Side-chain changes in a minibinder against a BolA family regulator

The target was a BolA family transcriptional regulator from Vitrella brassicaformis.

Target sequence: MGPVYDAIERKLTEELSPTSLEIVDESAGHADHLGMQEEPHKFAGGETHFRIDVTSEMFEGLSRVKRHQLVYKILDEEIKNAIHAISINAQAPE

Starting binder sequence: NEIKEEIIDFLILILSLVSNKKGRRRLIQFIEKVKKTKTDEDLERLFDEILEEATHIFEGYDDNQ

Modelled complex:
């Protein structure tokens, strides 16, 4: 796994103690559009698009908006420096 | 009332993470629209719009024609 993926996994694990965590790097699906004329290896090494499905007790009592805010806050460095797109499904345990 | 404040706080957080001028302008436009939105139902819908546009906000400065 790449360094951005590893940082997301580490930070979400440390901050949320999730009961389940799935992180999908979707960047390869978008590289075709952006990289077809320039440097394909540049996009193959770039981790810019992620889908995150996370379940944590920390989300109990939080609105959908607050859950998104919490995740963005935890991943602030990765969003600022690397991530262009992030899709979050944040749930409290059943 | 509460959801409006939460969405505005979220947008301010994103604004602190985005440096491109088109993305920042779009975020400011969303803040103004949230302030004018009256029902919780419409605010939830607007939040969905914000999430869908987030990709364009983070990327859109290179694709702007």
């Amino acid at each position: 796994m790449g360094p951005v993926y590893d940082a997301i996994e580490r930070k979400l694990t440390e901050e949320l103690s999730p009961t389940s965590l799935e992180i999908v790097d979707e960047s390869a699906g978008h590289a075709d559009h952006l990289g077809m004329q320039e440097e394909p290896h540049k996009f193959a090494g770039g981790e810019t698009h992620f889908r995150i499905d996370v379940t944590s007790e920390m989300f109990e009592g939080l609105s959908r908006v607050k859950r998104h805010q919490l995740v963005y806050k935890i991943l602030d460095e990765e969003i600022k420096n690397a991530i262009h797109a992030i899709s979050i499904n944040a749930q409290a345990p059943e | 009332n509460e959801i409006k404040e939460e969405i505005i706080d979220f947008l301010i957080l994103i604004l602190s993470l985005v440096s491109n001028k088109k993305g920042r302008r779009r975020l400011i436009q969303f803040i103004e629209k949230v302030k004018k939105t009256k029902t919780d139902e419409d605010l939830e819908r607007l939040f969905d719009e914000i999430l869908e546009e987030a990709t364009h906000i983070f990327e859109g400065y290179d694709d702007n024609q």

All structures here were modeled, and every effect on binding was predicted rather than measured.

The first design, T55N/E59Y, altered binder helix 3, where Thr55 lay against target Ala85, and Glu59 hydrogen-bonded to target His49 and touched His84. It scored above the starting sequence and became the incumbent. Asn55 kept the Ala85 contact and added a hydrogen bond to the backbone of target Ile86, Tyr59 rested against both histidines, and binder Leu51 reached target Tyr72. An amide suits an exposed strand backbone and an aromatic ring suits histidines, so either change could have helped.

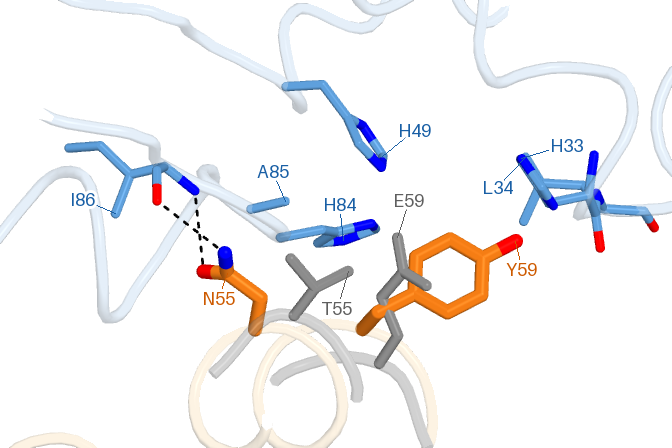
T55N/E59Y near target His49, His84, Ala85 and Ile86, with old side chains gray, new ones orange and target residues blue. These views use one predicted model apiece and draw its polar contacts as dashes; only those that persist from model to model count as bonds in the text.

In L13F/E44D, the original Leu13 on binder helix 1 touched target Gln69, Tyr72 and Lys73, while Glu44 held target Arg64 through a salt bridge and a backbone hydrogen bond. Predicted affinity fell. Asp44 preserved both interactions, but Phe13 lost Gln69, and binder Tyr59 left target His49. The rigid ring may have fitted the target helix less well than leucine.

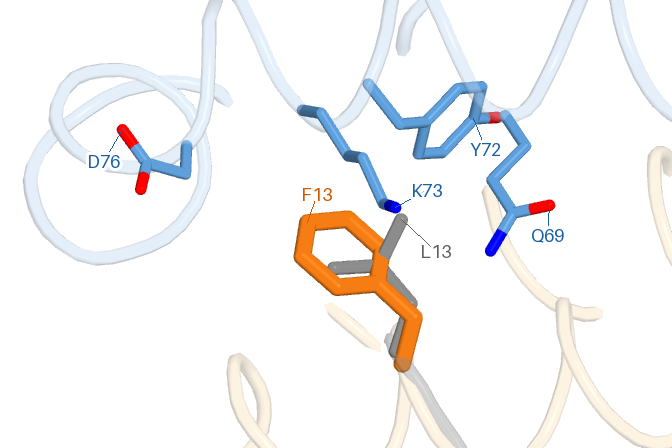
L13F beside target Gln69, Tyr72, Lys73 and Asp76.

S16D/L17Y replaced binder Ser16, which grazed target Lys80, and Leu17, which met target Asp76, Ile79 and Lys80. The design scored below the incumbent. Asp16 found no lasting partner, while Tyr17 hydrogen-bonded to Asp76 and stayed against Ile79 and Lys80. Binder Leu51 lost target Tyr72. The new bond perhaps could not offset that loss or aspartate's poor fit in a helix.

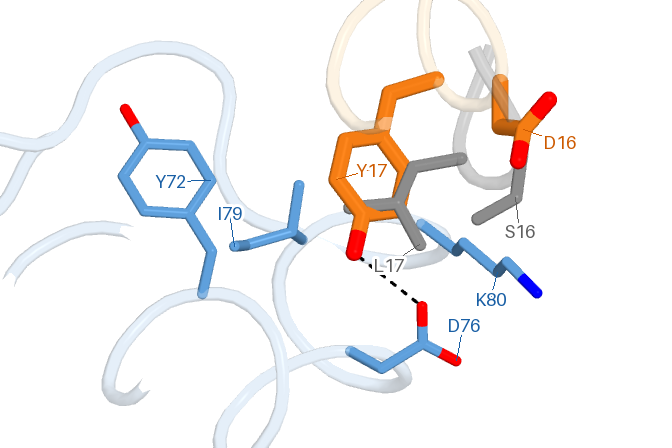
S16D/L17Y with target Tyr72, Asp76, Ile79 and Lys80.

Next came L13E/L51T. Binder Leu13 lay across target Gln69, Tyr72 and Lys73, and binder Leu51 touched target His68 and Tyr72. The predicted effect was strongly negative. Glu13 formed a hydrogen bond to Gln69 and a salt bridge to Lys73, and Thr51 retained His68, but neither reached Tyr72. Binder Phe58 and Tyr59 also lost target His84 and His49, respectively. Exposed polar bonds compete with water, and probably made a poor substitute for nonpolar cover around Tyr72.

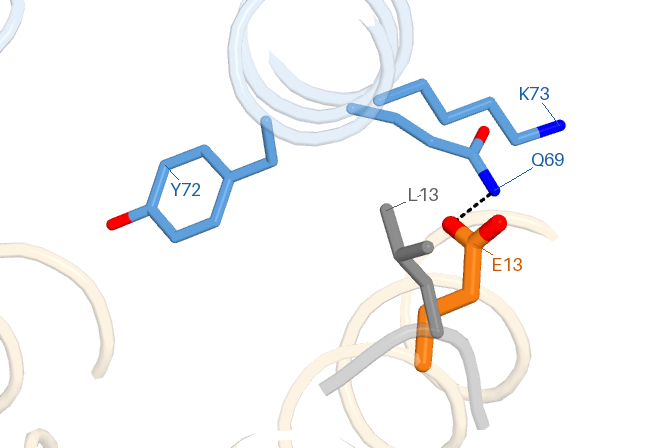
L13E alongside target Gln69, Tyr72 and Lys73.

F10S/N55I changed binder Phe10, seated among target His68, Gln69 and Tyr72, and Asn55, which touched target Ala85 and bonded to the Ile86 backbone. Predicted affinity fell sharply. Ser10 only brushed target Val65 and Gln69, and Ile55 kept Ala85 without the hydrogen bond. Binder Phe58 gained Ile86, while binder Leu51 lost Tyr72. Removing the large ring and removing the amide could both have been costly.

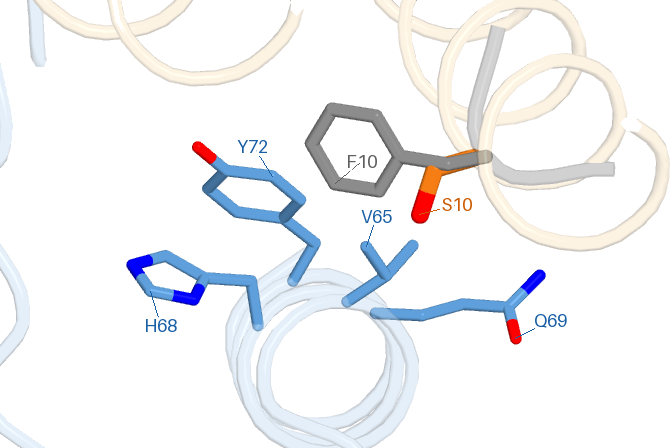
F10S among target Val65, His68, Gln69 and Tyr72.

Before F47N/Y59H, binder Phe47 leaned on target Arg64, Val65 and His68, and Tyr59 on target His49 and His84. This design scored far below the incumbent. Asn47 scarcely reached Arg64 and Val65, His59 met target Ile79 and His84, and the binder shifted. Some contacts appeared, including a backbone hydrogen bond from binder Ala54 to target Tyr72, but the one from binder Glu44 to Arg64 disappeared. The movement suggested that Phe47 had helped seat helix 3.

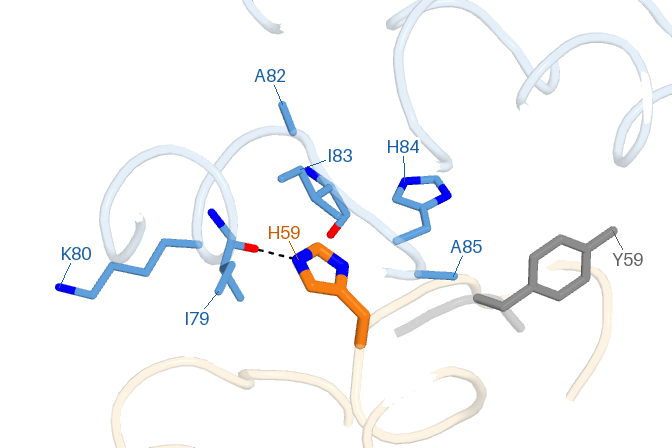
Y59H near target Ile79, His84 and Ala85, with the old binder laid onto the new pose.

I3F/E44Q involved binder Ile3, at the fringe of target Val65, and Glu44, the charged partner of target Arg64. The predicted effect was negative. Phe3 settled against Val65, but Gln44 made no steady contact, and binder Leu51 lost target Tyr72. Extra packing at the edge apparently did not repay these losses.

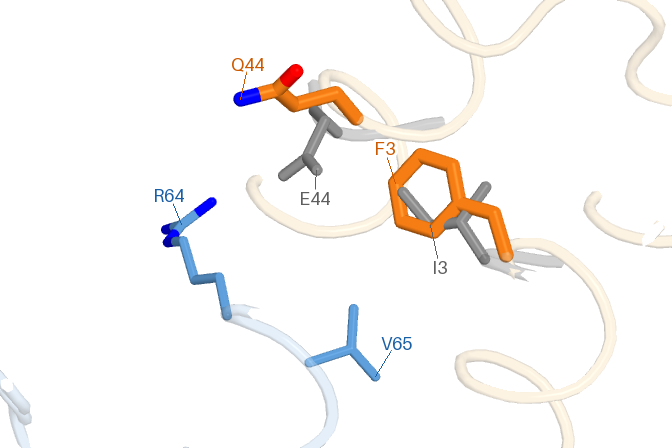
I3F/E44Q with target Arg64 and Val65.

F10Y/F47R exchanged two binder rings, Phe10 against target His68, Gln69 and Tyr72, and Phe47 against target Arg64, Val65 and His68. There was a large fall in predicted affinity. Tyr10 retained its neighbors and added Val65, whereas Arg47 touched only Val65. The binder moved, its Ile7 leaving Val65 and its Glu44 releasing Arg64. A positive charge beside Arg64 was a plausible cause, although the added hydroxyl at position 10 could also have contributed.

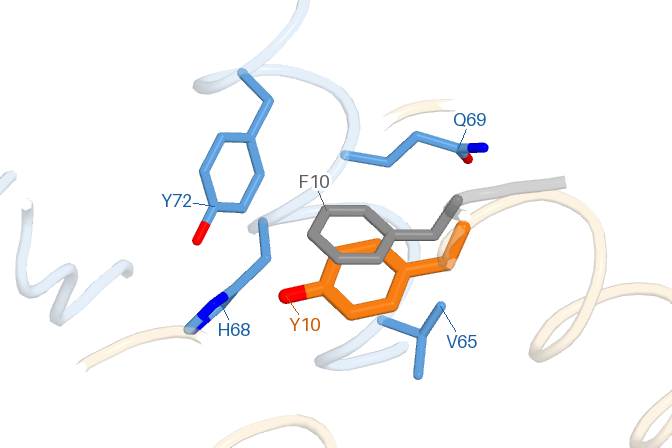
F10Y beside target Val65, His68, Gln69 and Tyr72.

In L51K/F58Y, the outgoing binder residues were Leu51, on target His68 and Tyr72, and Phe58, on target Tyr72, Ile79 and His84. The pair scored below the incumbent. Lys51 kept His68 but brought its charge close to target Arg64, which lost its backbone hydrogen bond with binder Glu44. Tyr58 had no stable contact. Charge repulsion and lost aromatic packing were both likely costs.

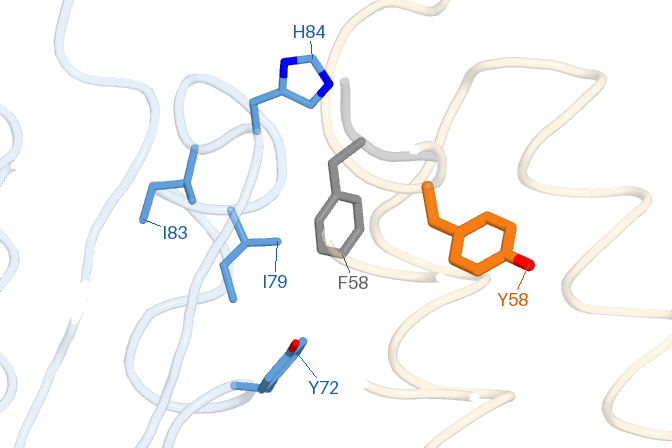
F58Y with target Tyr72, Ile79, Ile83 and His84.

Y59A/D62K lay toward the end of binder helix 3, where Tyr59 touched target His49 and His84 and Asp62 had no steady partner. Predicted affinity rose, and this design became the incumbent, also carrying Asn55 forward. Ala59 kept only His84. Lys62 hydrogen-bonded to the backbones of target Ile79 and Ile83 and lay along Asn81, Ala82 and His84. Lysine can reach and donate to the free carbonyls at a helix end, which may have helped, but so might removing the aspartate or the bulky tyrosine.

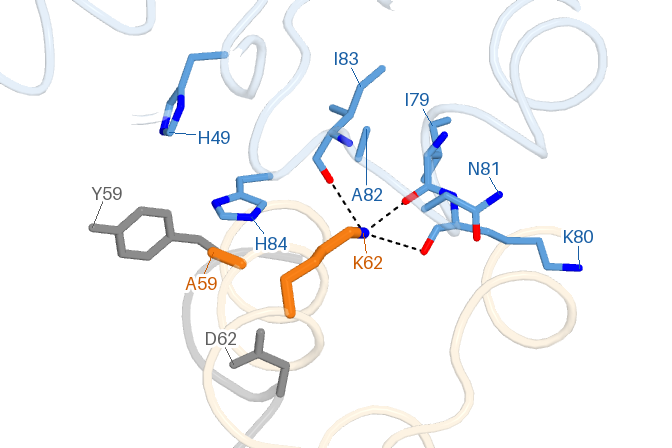
Y59A/D62K near target His49 and the stretch from Ile79 to His84.

F58Y/K62R modified that binder lysine, bonded to the target Ile79 and Ile83 backbones, and Phe58, which touched target Tyr72, Ile79 and His84. The design scored below the new incumbent. Tyr58 kept those neighbors and hydrogen-bonded to Tyr72. Arg62 added a bond to the target Lys80 backbone but lost Asn81 and Ala82. The contacts did not clearly explain the result, though burying a hydroxyl may have carried a cost.

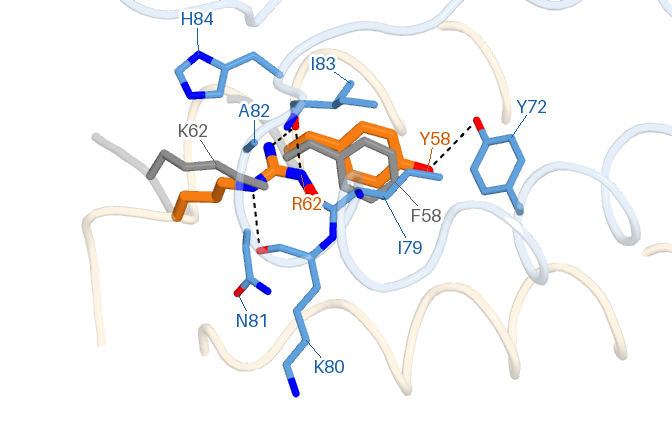
F58Y/K62R beside target Tyr72 and the stretch from Ile79 to His84.

With L17I/E44D, the changes fell on binder Leu17, next to target Asp76, Ile79 and Lys80, and Glu44, paired with target Arg64. Predicted affinity was essentially unchanged, and the incumbent stayed. Both replacements reproduced the old contacts, presumably because each kept the same kind of chemistry. This tolerance of Asp44 pointed to Phe13 as the likelier liability in L13F/E44D.

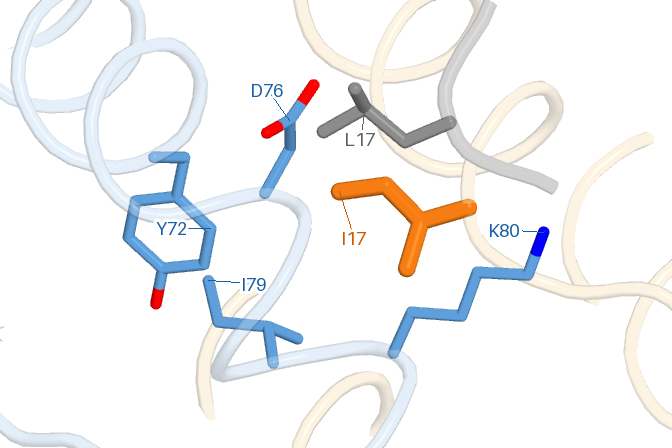
L17I with target Tyr72, Asp76, Ile79 and Lys80.

R26Q/K36R altered binder helix 2, where neither Arg26 nor Lys36 had a steady contact with the target. It scored about level with the incumbent and was not kept. Gln26 and Arg36 also stayed out of the interface, which probably explained the lack of effect.

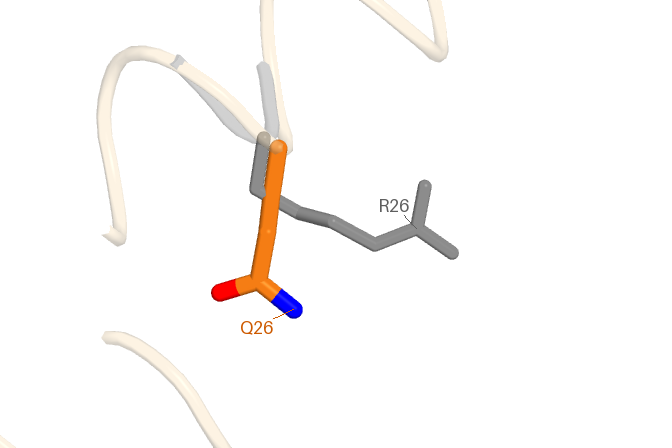
R26Q, with no target residue close enough to be drawn.

In D9E/N64A, binder Asp9 had only skimmed target Gln69, and binder Asn64 had no regular partner. The predicted effect was neutral, leaving the incumbent in place. Glu9 reached target Lys66 to form a salt bridge, while Ala64 remained free. A bridge at the wet rim of an interface may gain little over the same charges in water.

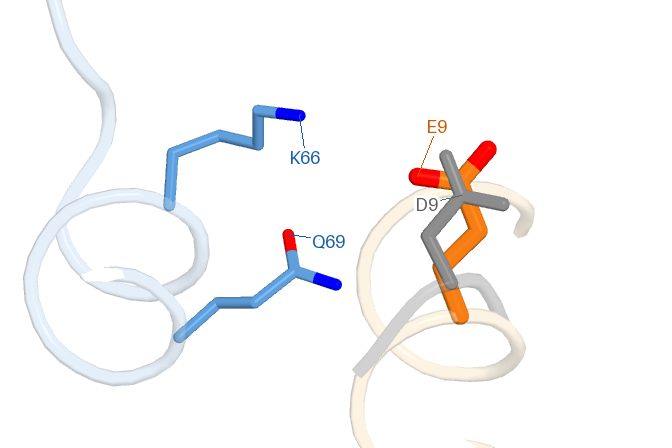
D9E near target Lys66 and Gln69.

E44Q/K62Q removed two binder charges, Glu44 at target Arg64 and Lys62 along the target segment from Ile79 to His84. Predicted affinity held about steady, and the incumbent was retained. Gln44 kept the backbone hydrogen bond and replaced the salt bridge with another hydrogen bond to Arg64. Gln62 had no lasting contact. Neither charge therefore seemed essential, and the earlier gain from Y59A/D62K could not simply be assigned to the lysine's contacts.

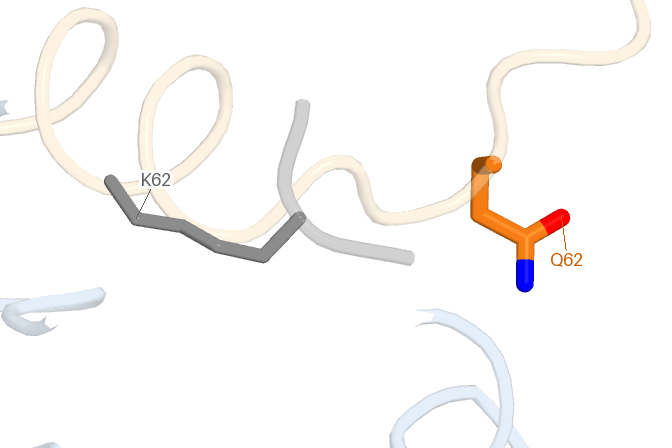
K62Q, with the old binder laid onto the new pose and no target residue near enough to be drawn.

I7H/F47I replaced binder Ile7, which rested on target Val65, and Phe47, which covered target Arg64, Val65 and His68. The design scored far below the incumbent. The binder could not be placed reliably, so no new contacts could be read. A more polar residue and a smaller, branched one may together have disrupted the hydrophobic seat for Val65.

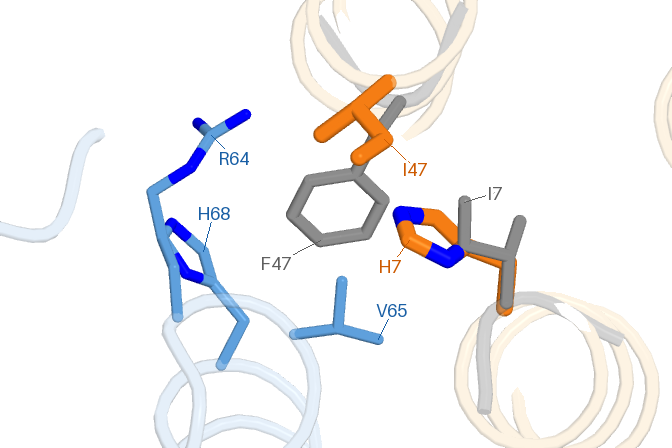
I7H/F47I near target Arg64, Val65 and His68, with the variant laid onto the earlier design's pose.

F10W/I14E acted on binder Phe10 and Ile14, both against target Tyr72, with Phe10 also meeting target His68 and Gln69. Predicted affinity fell steeply. Trp10 kept the same partners, but Glu14 hardly reached Tyr72. The binder shifted, bringing its Glu2 and Ile3 to target Lys66 and Val65, while its Glu6 lost those residues and target Ser63. The larger ring, the charge in a nonpolar site, or both may have displaced helix 1.

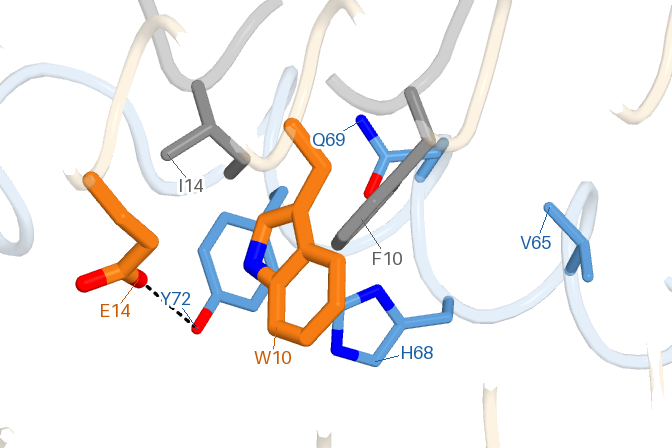
F10W/I14E among target Val65, His68, Gln69 and Tyr72.

L13Y/E44Q changed binder Leu13, on target Gln69, Tyr72 and Lys73, and Glu44, bridged to target Arg64. Its predicted effect was negative. Tyr13 lost Gln69, binder Leu17 lost target Asp76, and Gln44 again hydrogen-bonded to Arg64. Since that glutamine arrangement had been tolerated in E44Q/K62Q, the ring at position 13 was the likelier cause.

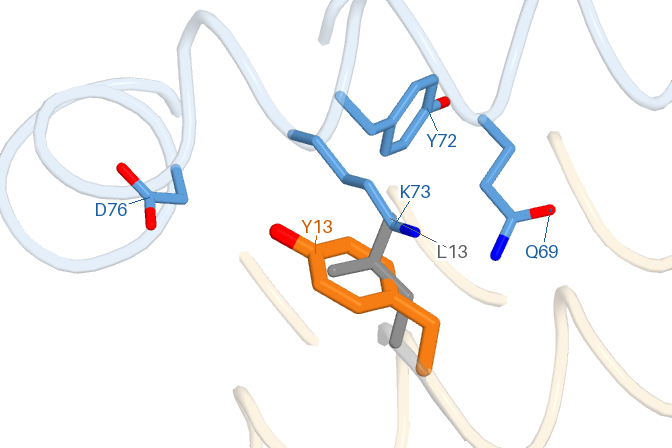
L13Y alongside target Gln69, Tyr72, Lys73 and Asp76.

The best design overall carried T55N/E59A/D62K relative to the start. It scored far above the starting binder, and its interface was predicted with confidence.

Final binder sequence: NEIKEEIIDFLILILSLVSNKKGRRRLIQFIEKVKKTKTDEDLERLFDEILEEANHIFAGYKDNQ

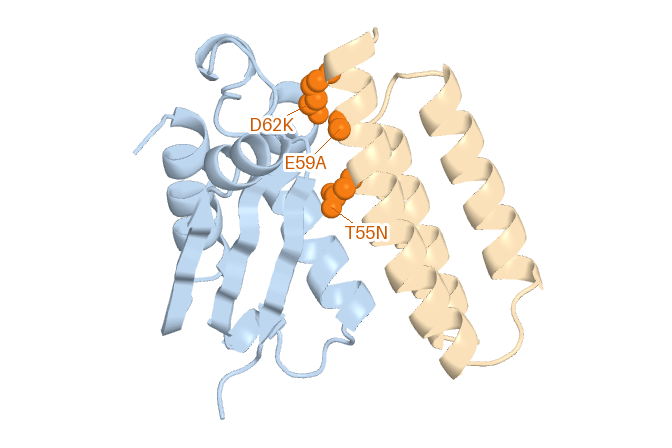
The final complex, with the target pale blue, the binder pale orange and side chains that differ from the start as orange spheres.

The predictions favored a nonpolar binder face over target Val65, His68, Tyr72 and Ile79. It comprised phenylalanines at binder positions 10, 47 and 58 and aliphatic side chains at 7, 13, 14, 17 and 51, with either leucine or isoleucine serving at 17. Every large loss involved Phe10, Phe47 or Leu51, although each came with a second change.

Around that face, the favored designs placed binder Glu6 at target Ser63, and binder Asp48 and an acid or hydrogen-bonding glutamine at position 44 against target Arg64. The predicted gains came along helix 3, with Asn55 bonding to the target Ile86 backbone and with alanine at 59 paired with lysine at 62, though the lysine appeared replaceable by glutamine.

The predictions disfavored designs that put polar or charged residues into the nonpolar face, positive charge near target Arg64, aromatic rings at binder position 13, or tyrosine at 58. Added hydrogen bonds and salt bridges did not make up for lost central packing.